# Reshaping a minibinder for a CENP-V/GFA domain

The target is a CENP-V/GFA domain-containing protein from Alphaproteobacteria.

Target sequence: MVHRLNGGCHCGAIGLELSLPRPPEEEIIGACQCSFCRKHNARTVSDPKATARLAVYEPAHLQRYRFGLTASEVVLCSRCGVYVAMLMVEDDGAWTTINIDALDERARFTKPAEPRDFSGEALEGRRERRKARWTPTELVGWPEEGS

Starting minibinder: QRRVRARTVEEEVDFFRAFLARLLRNGGDDDFRRQGESFIRVHERHLRRQGRPEEARELARKLSAILAEAEAELARQ

The two are predicted to dock like this:
């Protein structure tokens, strides 16, 4: 059974859909320990068997923040301040790990968050891990749409 | 490889209803019409880019009607 969830930022500029292959209560939750994620105390979900859609309705409010090795970027709304997801865009697709608190159904994610430390990864290993573990994602209303 | 299943028009309608409900819950009624129109425009264009122009027209018609109904309900409150 597919479990369809919806979310986005607070002001509506960025929309999010997540289709899970299992109930949210069964999803493993991550808590990345990088300097950015620690400032947000963020809990994230990713599932390579899930699919997501990340839509931009107000391009002027899309912020794509990149730091460190810059293999991925943080998706934020610059109007309302909500951190929505981390995104990696490649020639062959897009993948996300999603801030659970951007989802309307966030309370259904009940497993304890597992701390994750990726500081020892080289760039290529980081990319390969994300393609294997993050959620395949369709981009709608983005510059990369239709790529 | 990105293998995201194509959404049906009915699935897009469901997503739009959830989007509007979220806007209302968050107290964002000052730009409600504009936000709904942006959603319609973006998703209509997305379907056209996928080579689905008949579904894009059907979606735009259905979502415009839903938005108009939602606006009328707000005016009655």
């Amino acid at each position: 059974m597919v479990h369809r969830l919806n979310g986005g930022c607070h002001c509506g500029a960025i929309g999010l859909e997540l289709s899970l292959p299992r109930p949210p209560e069964e999803e493993i939750i991550g808590a990345c320990q990088c300097s950015f994620c620690r400032k947000h105390n963020a809990r994230t979900v990713s599932d390579p068997k899930a699919t997501a859609r990340l839509a931009v309705y107000e391009p002027a409010h899309l912020q794509r923040y990149r730091f460190g090795l810059t293999a991925s970027e943080v998706v934020l709304c610059s109007r309302c301040g909500v951190y929505v997801a981390m995104l990696m865009v490649e020639d062959d697709g897009a993948w996300t790990t999603i801030n659970i608190d951007a989802l309307d159904e966030r309370a259904r994610f009940t497993k304890p968050a597992e701390p994750r430390d990726f500081s020892g990864e080289a760039l290529e290993g980081r990319r390969e891990r994300r393609k294997a573990r993050w959620t395949p994602t369709e981009l709608v209303g983005w510059p990369e749409e239709g790529s | 490889q990105r293998r995201v299943r194509a959404r049906t028009v009915e699935e897009e309608v469901d997503f739009f209803r959830a989007f509007l409900a979220r806007l209302l819950r968050n107290g964002g009624d000052d730009d409600f019409r504009r936000q709904g129109e942006s959603f319609i425009r973006v998703h209509e264009r997305h379907l056209r880019r996928q080579g689905r122009p008949e579904e894009a027209r059907e979606l735009a018609r259905k979502l415009s009607a839903i938005l108009a109904e939602a606006e009328a309900e707000l005016a009655r409150q």

All the structures and outcomes here are computed predictions, not laboratory measurements.

## Step 1: F39->W

The thing to know about F39->W is that it weakens the predicted interaction with the target. F39, on the binder's second helix, rests against target Y57. Tryptophan keeps that contact and adds a hydrogen bond to the tyrosine, while binder R7 settles against target E17 and binder D14 pairs with target R4.

Those gains do not explain the decline, though the larger ring may be harder to accommodate. F39 stays.

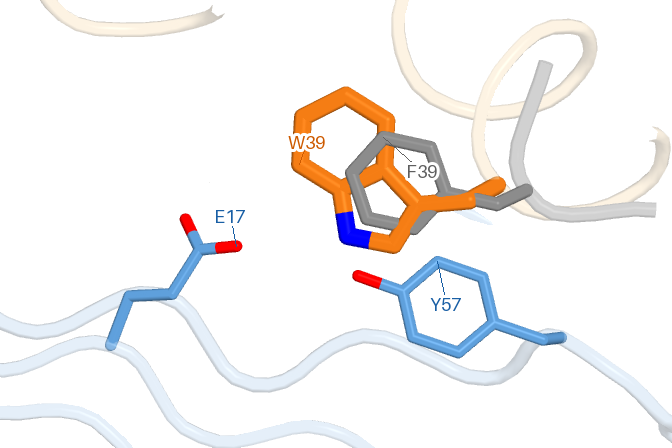
F39->W beside target E17 and Y57, with the old side chain in gray, the new one in orange and target residues in blue. In every panel, a dashed line is a polar contact in that particular model; the text goes by what most predictions agree on, which may be fewer bonds.

## Step 2: E12->W

The E12->W variant, also built from the starting design, is predicted to be a far weaker binder. E12, on the binder's first helix, forms a salt bridge with R53 on a target strand. With tryptophan there, the binder cannot be placed reliably on the target, so there are no new contacts to interpret. Trading a complementary charge for a bulky neutral ring is a plausible cause, and E12 is retained.

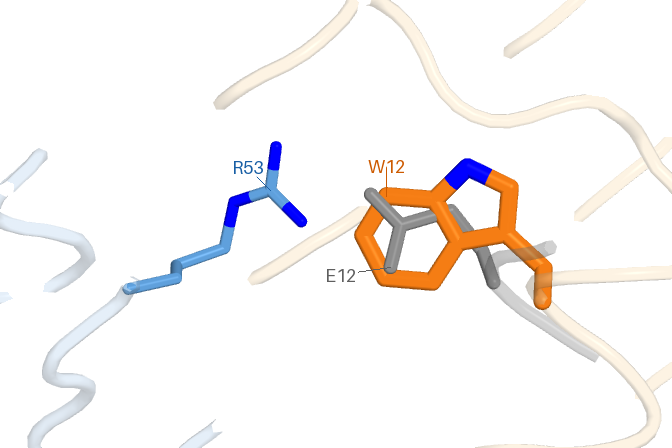
E12->W shown with target R53.

## Step 3: G28->I

The next change is G28->I, and the outcome for predicted binding is an improvement. G28 lies in the loop between the binder's first two helices and makes no lasting contact with the target. Isoleucine reaches C11 in a target loop, probably burying some nonpolar surface that glycine, with no side chain, cannot cover. This becomes the best design so far.

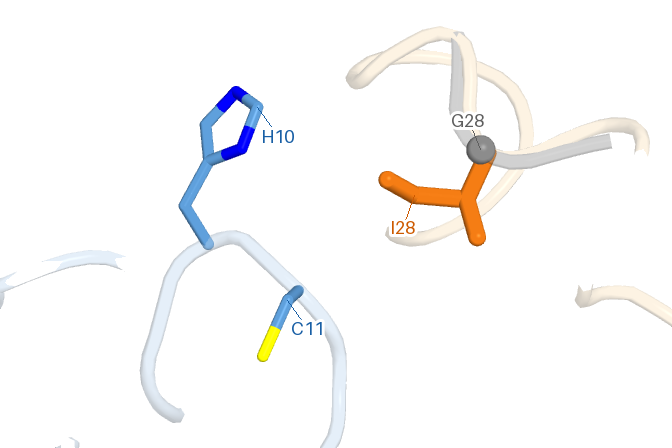
G28->I next to target H10 and C11.

## Step 4: D31->E

For D31->E, the computed verdict is inconsequential. In the best design so far, D31 on the second helix forms a salt bridge with target R79. Glutamate carries the same charge on a longer side chain and only grazes that arginine. The bridge seems to contribute little, and the mutation is not kept.

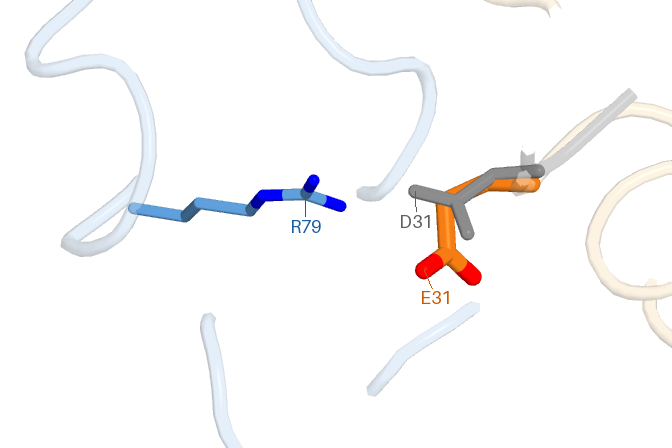
D31->E near target R79.

## Step 5: R2->A/E11->D/R49->H

R2->A/E11->D/R49->H leaves the binder's predicted affinity about where it was. Near the binder's N-terminus, alanine gives up R2's faint contact with target E138. On the first helix, D11 preserves the salt bridge to target R4 but lacks the packing of the longer glutamate. On the second, H49 loses the arginine's hydrogen bond to the backbone of target E145.

Binder R7 also gains contact with target R53. The losses may be minor or offset, and none of the mutations is carried forward.

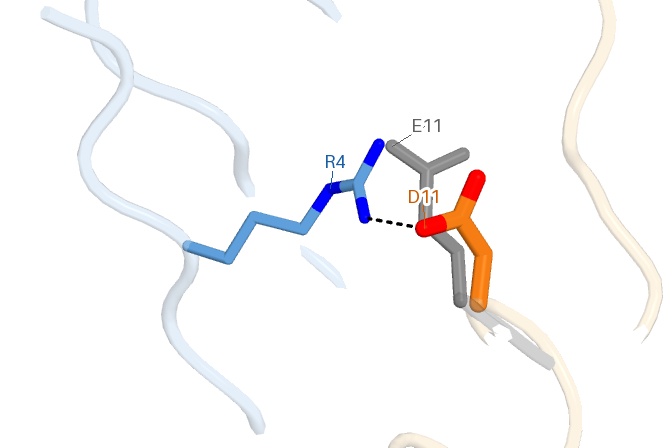
E11->D alongside target R4.

## Step 6: R34->N/H46->N

What matters about R34->N/H46->N is that it weakens the modelled interaction. Both positions are on the binder's second helix. N34 loses the salt bridge to target E58, although it also removes a positive charge from beside target R79. Binder H46 lies against target E138, V140 and E145 and hydrogen-bonds to the glutamates, whereas asparagine retains only the V140 contact.

Binder R49 loses its hydrogen bond to the target's E145 backbone too. The thinner polar network probably accounts for the decline, but this step cannot divide the blame. Both mutations are dropped.

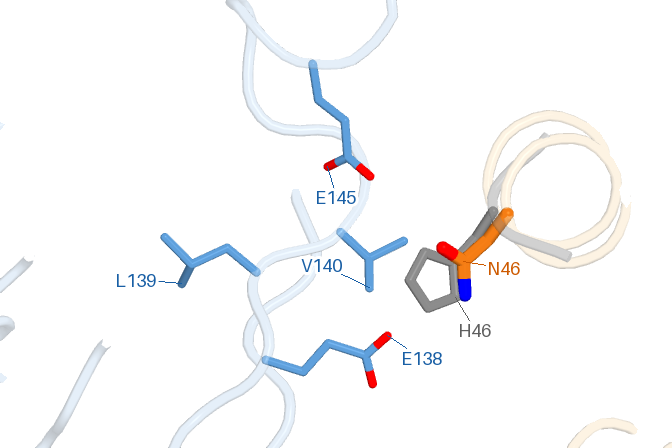
H46->N among target E138, L139, V140 and E145.

## Step 7: R7->K/D30->G

Built from the best design so far, the R7->K/D30->G variant is the stronger binder in the prediction. R7, in the binder's opening loop, pairs with target E17 but sits close to the like charges of target R4 and R53. Lysine keeps the salt bridge and lies along R53 without those close charge encounters. Binder H43 also gains contact with R53, while binder E11 loses its packing against R4.

Reduced repulsion is a reasonable explanation. Still, although binder position 30 has no stable target contact before or after, glycine could alter the start of the second helix, so neither mutation gets sole credit. Both are carried forward.

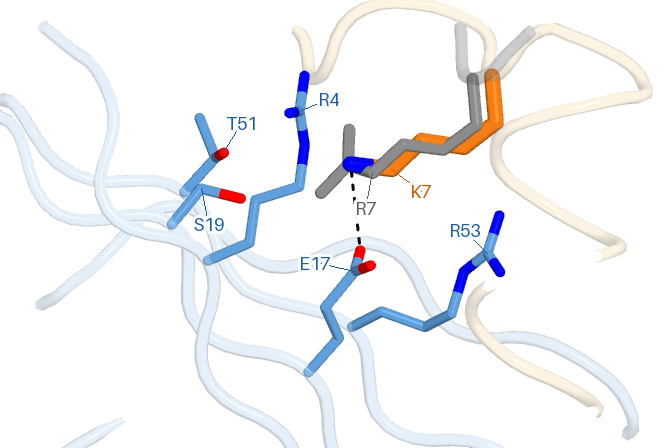
R7->K with target R4, E17, S19, T51 and R53.

## Step 8: Q1->N/F19->Y/Q35->L

The binder now receives Q1->N/F19->Y/Q35->L, and predicted binding improves. At its N-terminus, Q1 only brushes target D92, whereas N1 rests on target W95. On the first helix, Y19 preserves the ring's contacts with target G12 and Y57 and adds a hydrogen bond to the G12 backbone. On the second, L35 exchanges a hydrogen bond to the backbone of target C11 for packing against target G12 and E58.

Glycine leaves its backbone accessible, which may let this target loop accept both a hydroxyl group and a close nonpolar neighbor. The individual contributions are unresolved, and all three mutations join the best design so far.

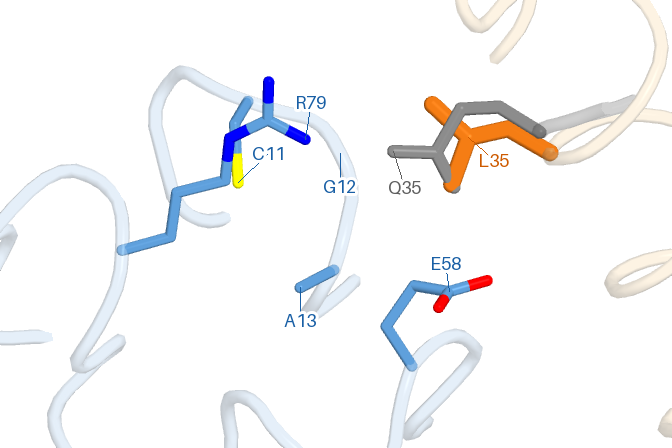
Q35->L beside target C11, G12, A13, E58 and R79.

## Step 9: D31->Y

The verdict on D31->Y is no real change in predicted binding. Tyrosine replaces the aspartate's salt bridge to target R79 with packing against the same residue. Aromatic rings often sit well against arginine, so one interaction may substitute for the other, or, as step 4 suggests, this contact may matter little. D31 stays.

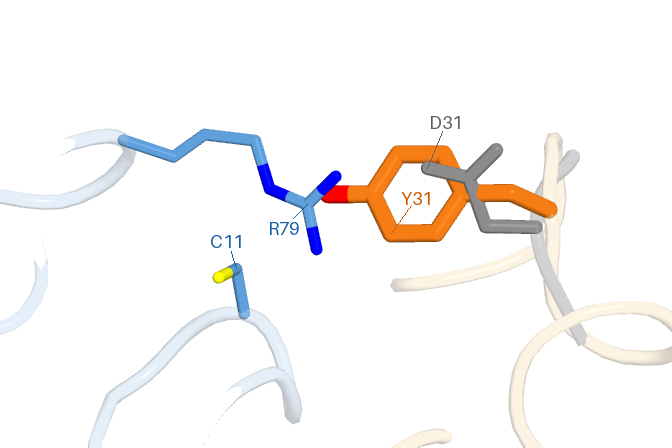
D31->Y with target C11 and R79.

## Step 10: D14->E

D14->E makes the binder neither more nor less potent in the prediction. D14, on the first helix, only skims target R4, and glutamate finds no consistent partner. With the charge unchanged and little contact to lose, a neutral result makes sense. The mutation is set aside.

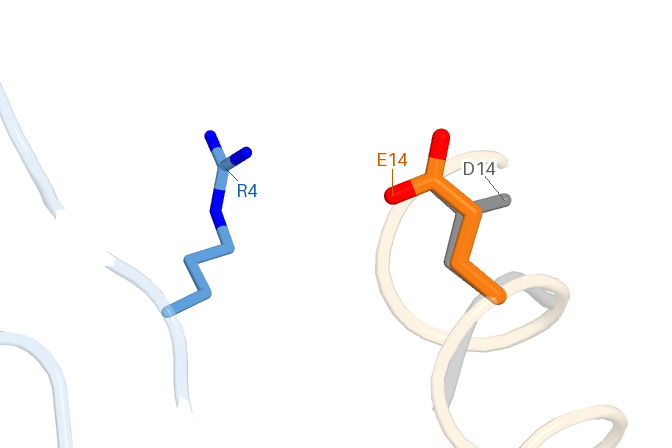
D14->E near target R4.

## Step 11: R34->N/S38->N/F39->M

The main point about R34->N/S38->N/F39->M is that it leaves predicted binding strength essentially alone. On the binder's second helix, N34 again gives up the salt bridge to target E58. N38 adds a hydrogen bond to that glutamate while keeping serine's contacts with target Y57, and M39 still lies against Y57.

Elsewhere, binder Y19 gains contacts with target I14 and G15, while binder A18, N26 and L35 lose interactions with target N6, H10 and E58, respectively. Gains and losses may cancel. The tolerance of N34 here hints that H46 mattered more in step 6, though N38 could be compensating. The variant is not adopted.

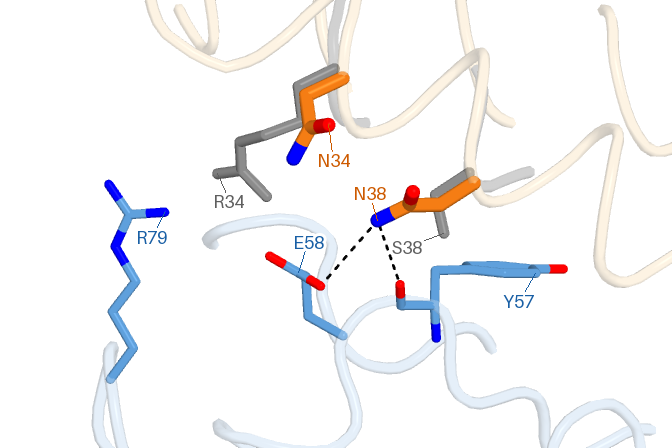
S38->N and R34->N with target Y57, E58 and R79.

## Step 12: S38->A

The S38->A variant, made from the best design so far, is expected to bind about equally well. Serine sits against target Y57 and hydrogen-bonds to its backbone, while alanine makes only glancing contact with target Y57 and E58. Binder N1 picks up target G93. The serine's bond may be worth little overall, as often happens when polar groups must shed water to pair up. S38 remains.

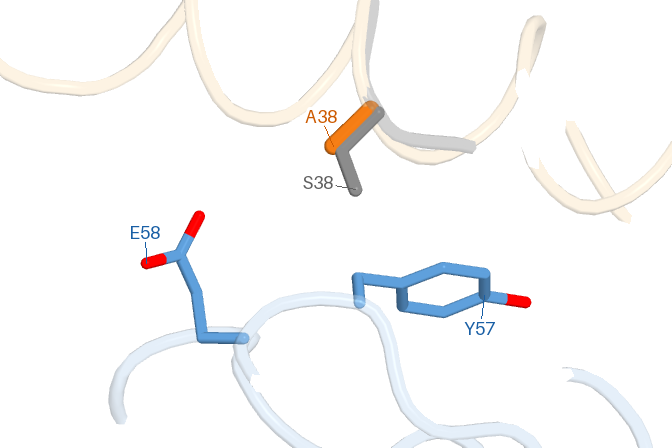
S38->A beside target Y57 and E58.

## Step 13: L23->Y/F39->K/V42->L

The change this time is L23->Y/F39->K/V42->L, and the result is a large decline in predicted binding. On the binder's first helix, Y23 hardly reaches target C11 and G12, much like leucine. On the second, K39 keeps contact with target Y57 and forms a salt bridge with target E58, while L42 adds target G141 to valine's contacts with Y57 and V140.

However, binder D31 and R34 lose their salt bridges to target R79 and E58. Similar losses were tolerated separately, so they are an incomplete explanation. Adding charge and bulk at nonpolar positions may disturb the binder's own packing. All three mutations are discarded.

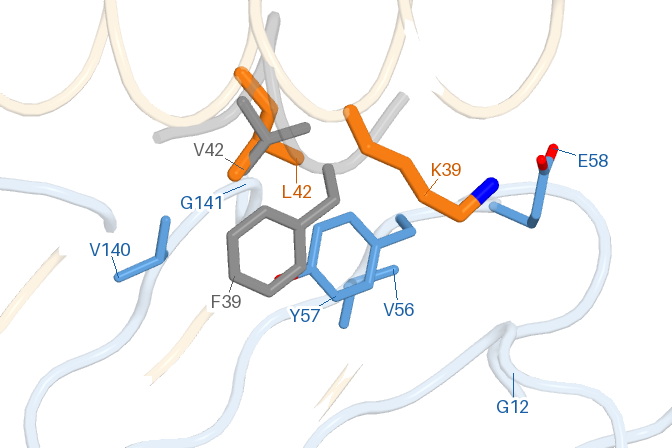
V42->L and F39->K among target G12, V56, Y57, E58, V140 and G141.

## Step 14: R2->I/V4->M

R2->I/V4->M comes out as inconsequential for computed affinity. In the binder's opening loop, R2 only brushes target P48, K49 and P136, and isoleucine makes no persistent contact. M4 covers the same patch as valine: target T51, P136, T137 and E138. The longer side chain finds no new partner, and the best design so far is unchanged.

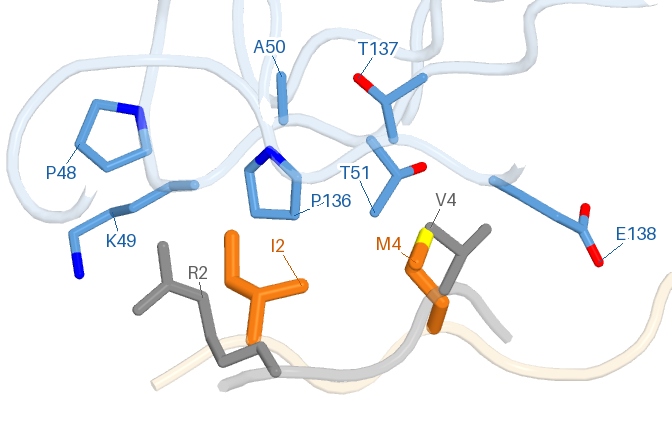
V4->M and R2->I with target P48, K49, A50, T51, P136, T137 and E138.

## Step 15: L23->Y

L23->Y on its own renders the binder less potent in the prediction. Leucine's light contact with target C11 and G12 disappears. Binder D31 also loses its bridge to target R79, and binder L35 comes away from G12. New contacts from binder N1 to target G93 and binder R22 to target N6 apparently do not compensate.

A residue that scarcely meets the target can still matter, perhaps by holding its neighbors in place. This mutation may therefore explain part of the larger decline in step 13. L23 stays.

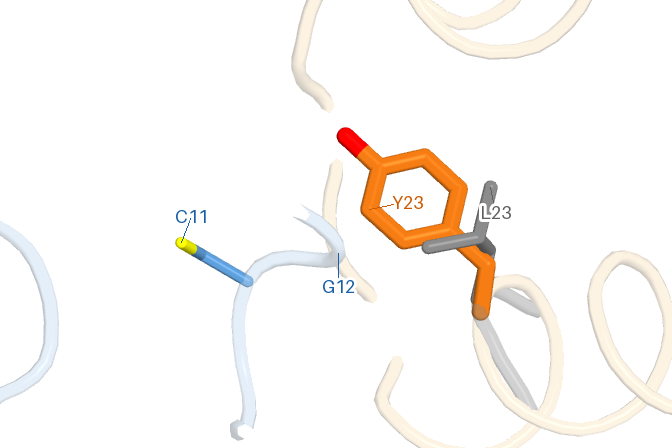
L23->Y near target C11 and G12.

## Step 16: L23->F/L35->H/F39->Y

The thing to know about L23->F/L35->H/F39->Y is that it greatly weakens the predicted interaction. Binder F23 now rests on target G12. Binder H35 also touches G12 and hydrogen-bonds to the target's C11 backbone, but lacks leucine's contact with target E58. Binder Y39 stays against target Y57.

Binder F15, I28 and H46 even gain packing against target R4, H10 and E145, so the contacts do not account for the drop. Crowding by larger side chains would fit the earlier results for Y23 and W39, but no single cause is isolated. The variant is rejected.

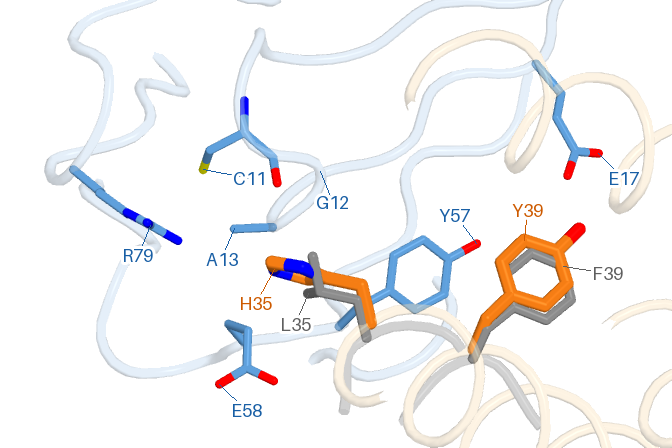
L35->H and F39->Y with target C11, G12, A13, E17, Y57, E58 and R79.

## Step 17: R22->E

Made from the best design so far, the R22->E variant is predicted to be the weaker binder. R22, on the first helix, lies against target G7 and D104, hydrogen-bonding to the G7 backbone and forming a salt bridge with D104. Glutamate loses these interactions and puts a negative charge beside the aspartate, probably turning attraction into repulsion. R22 is retained.

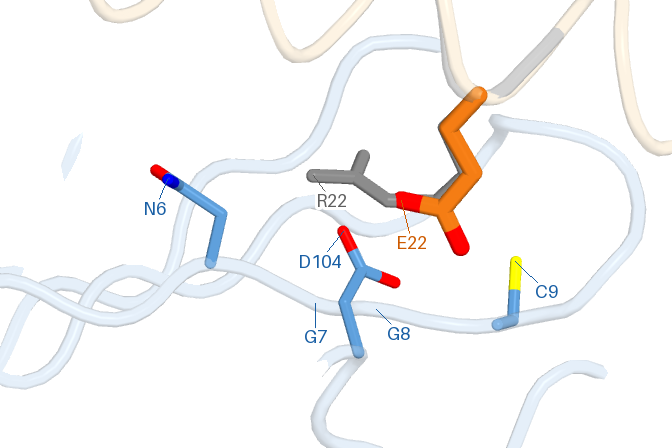
R22->E beside target N6, G7, G8, C9 and D104.

## The resulting design

The best design overall comes from step 8 and carries Q1->N/R7->K/F19->Y/G28->I/D30->G/Q35->L. It is predicted to bind far better than the starting design, and its interface is modelled with confidence.

Final sequence: NRRVRAKTVEEEVDFFRAYLARLLRNGIDGDFRRLGESFIRVHERHLRRQGRPEEARELARKLSAILAEAEAELARQ

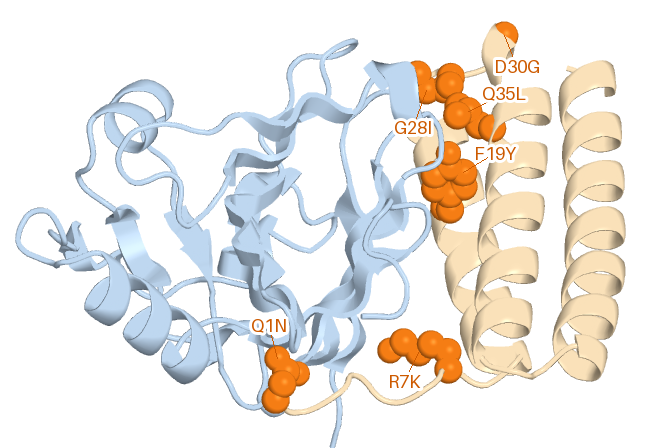
The whole final complex, with the target in pale blue, the binder in pale orange and side chains that differ from the start as orange spheres.

## What this target wants from a binder

The predictions favor close packing around the target's C11 and G12 loop and nearby Y57. Isoleucine at binder position 28 is the one gain demonstrated alone, while Y19 and L35 cover the same region as part of a successful group that includes N1. Binder F39, V42 and H43 gather around Y57. Further packing comes from binder F15, against target N6, L16, E17 and R53, and binder V4, against target T51 and P136 through E138.

Around those contacts, the predictions favor matched charges: an acidic residue at binder position 12 for target R53, and arginine at 22 for target D104 and the G7 backbone. Lysine at 7 facing target E17 and histidine at 46 facing target E138 and E145 also look useful, though that evidence comes from combined mutations. Binder positions 2, 4, 11, 14, 31, 38 and 49 accept the substitutions tried without a clear gain.

The changes to avoid are a bulky neutral residue at binder position 12, a negative charge at 22, tryptophan at 39 and tyrosine at 23. Combinations that put an aromatic ring at 23 with lysine or tyrosine at 39 fare especially poorly. Even when a replacement offers extra contacts at these two positions, the predictions favor keeping L23 and a moderately sized nonpolar side chain such as F39.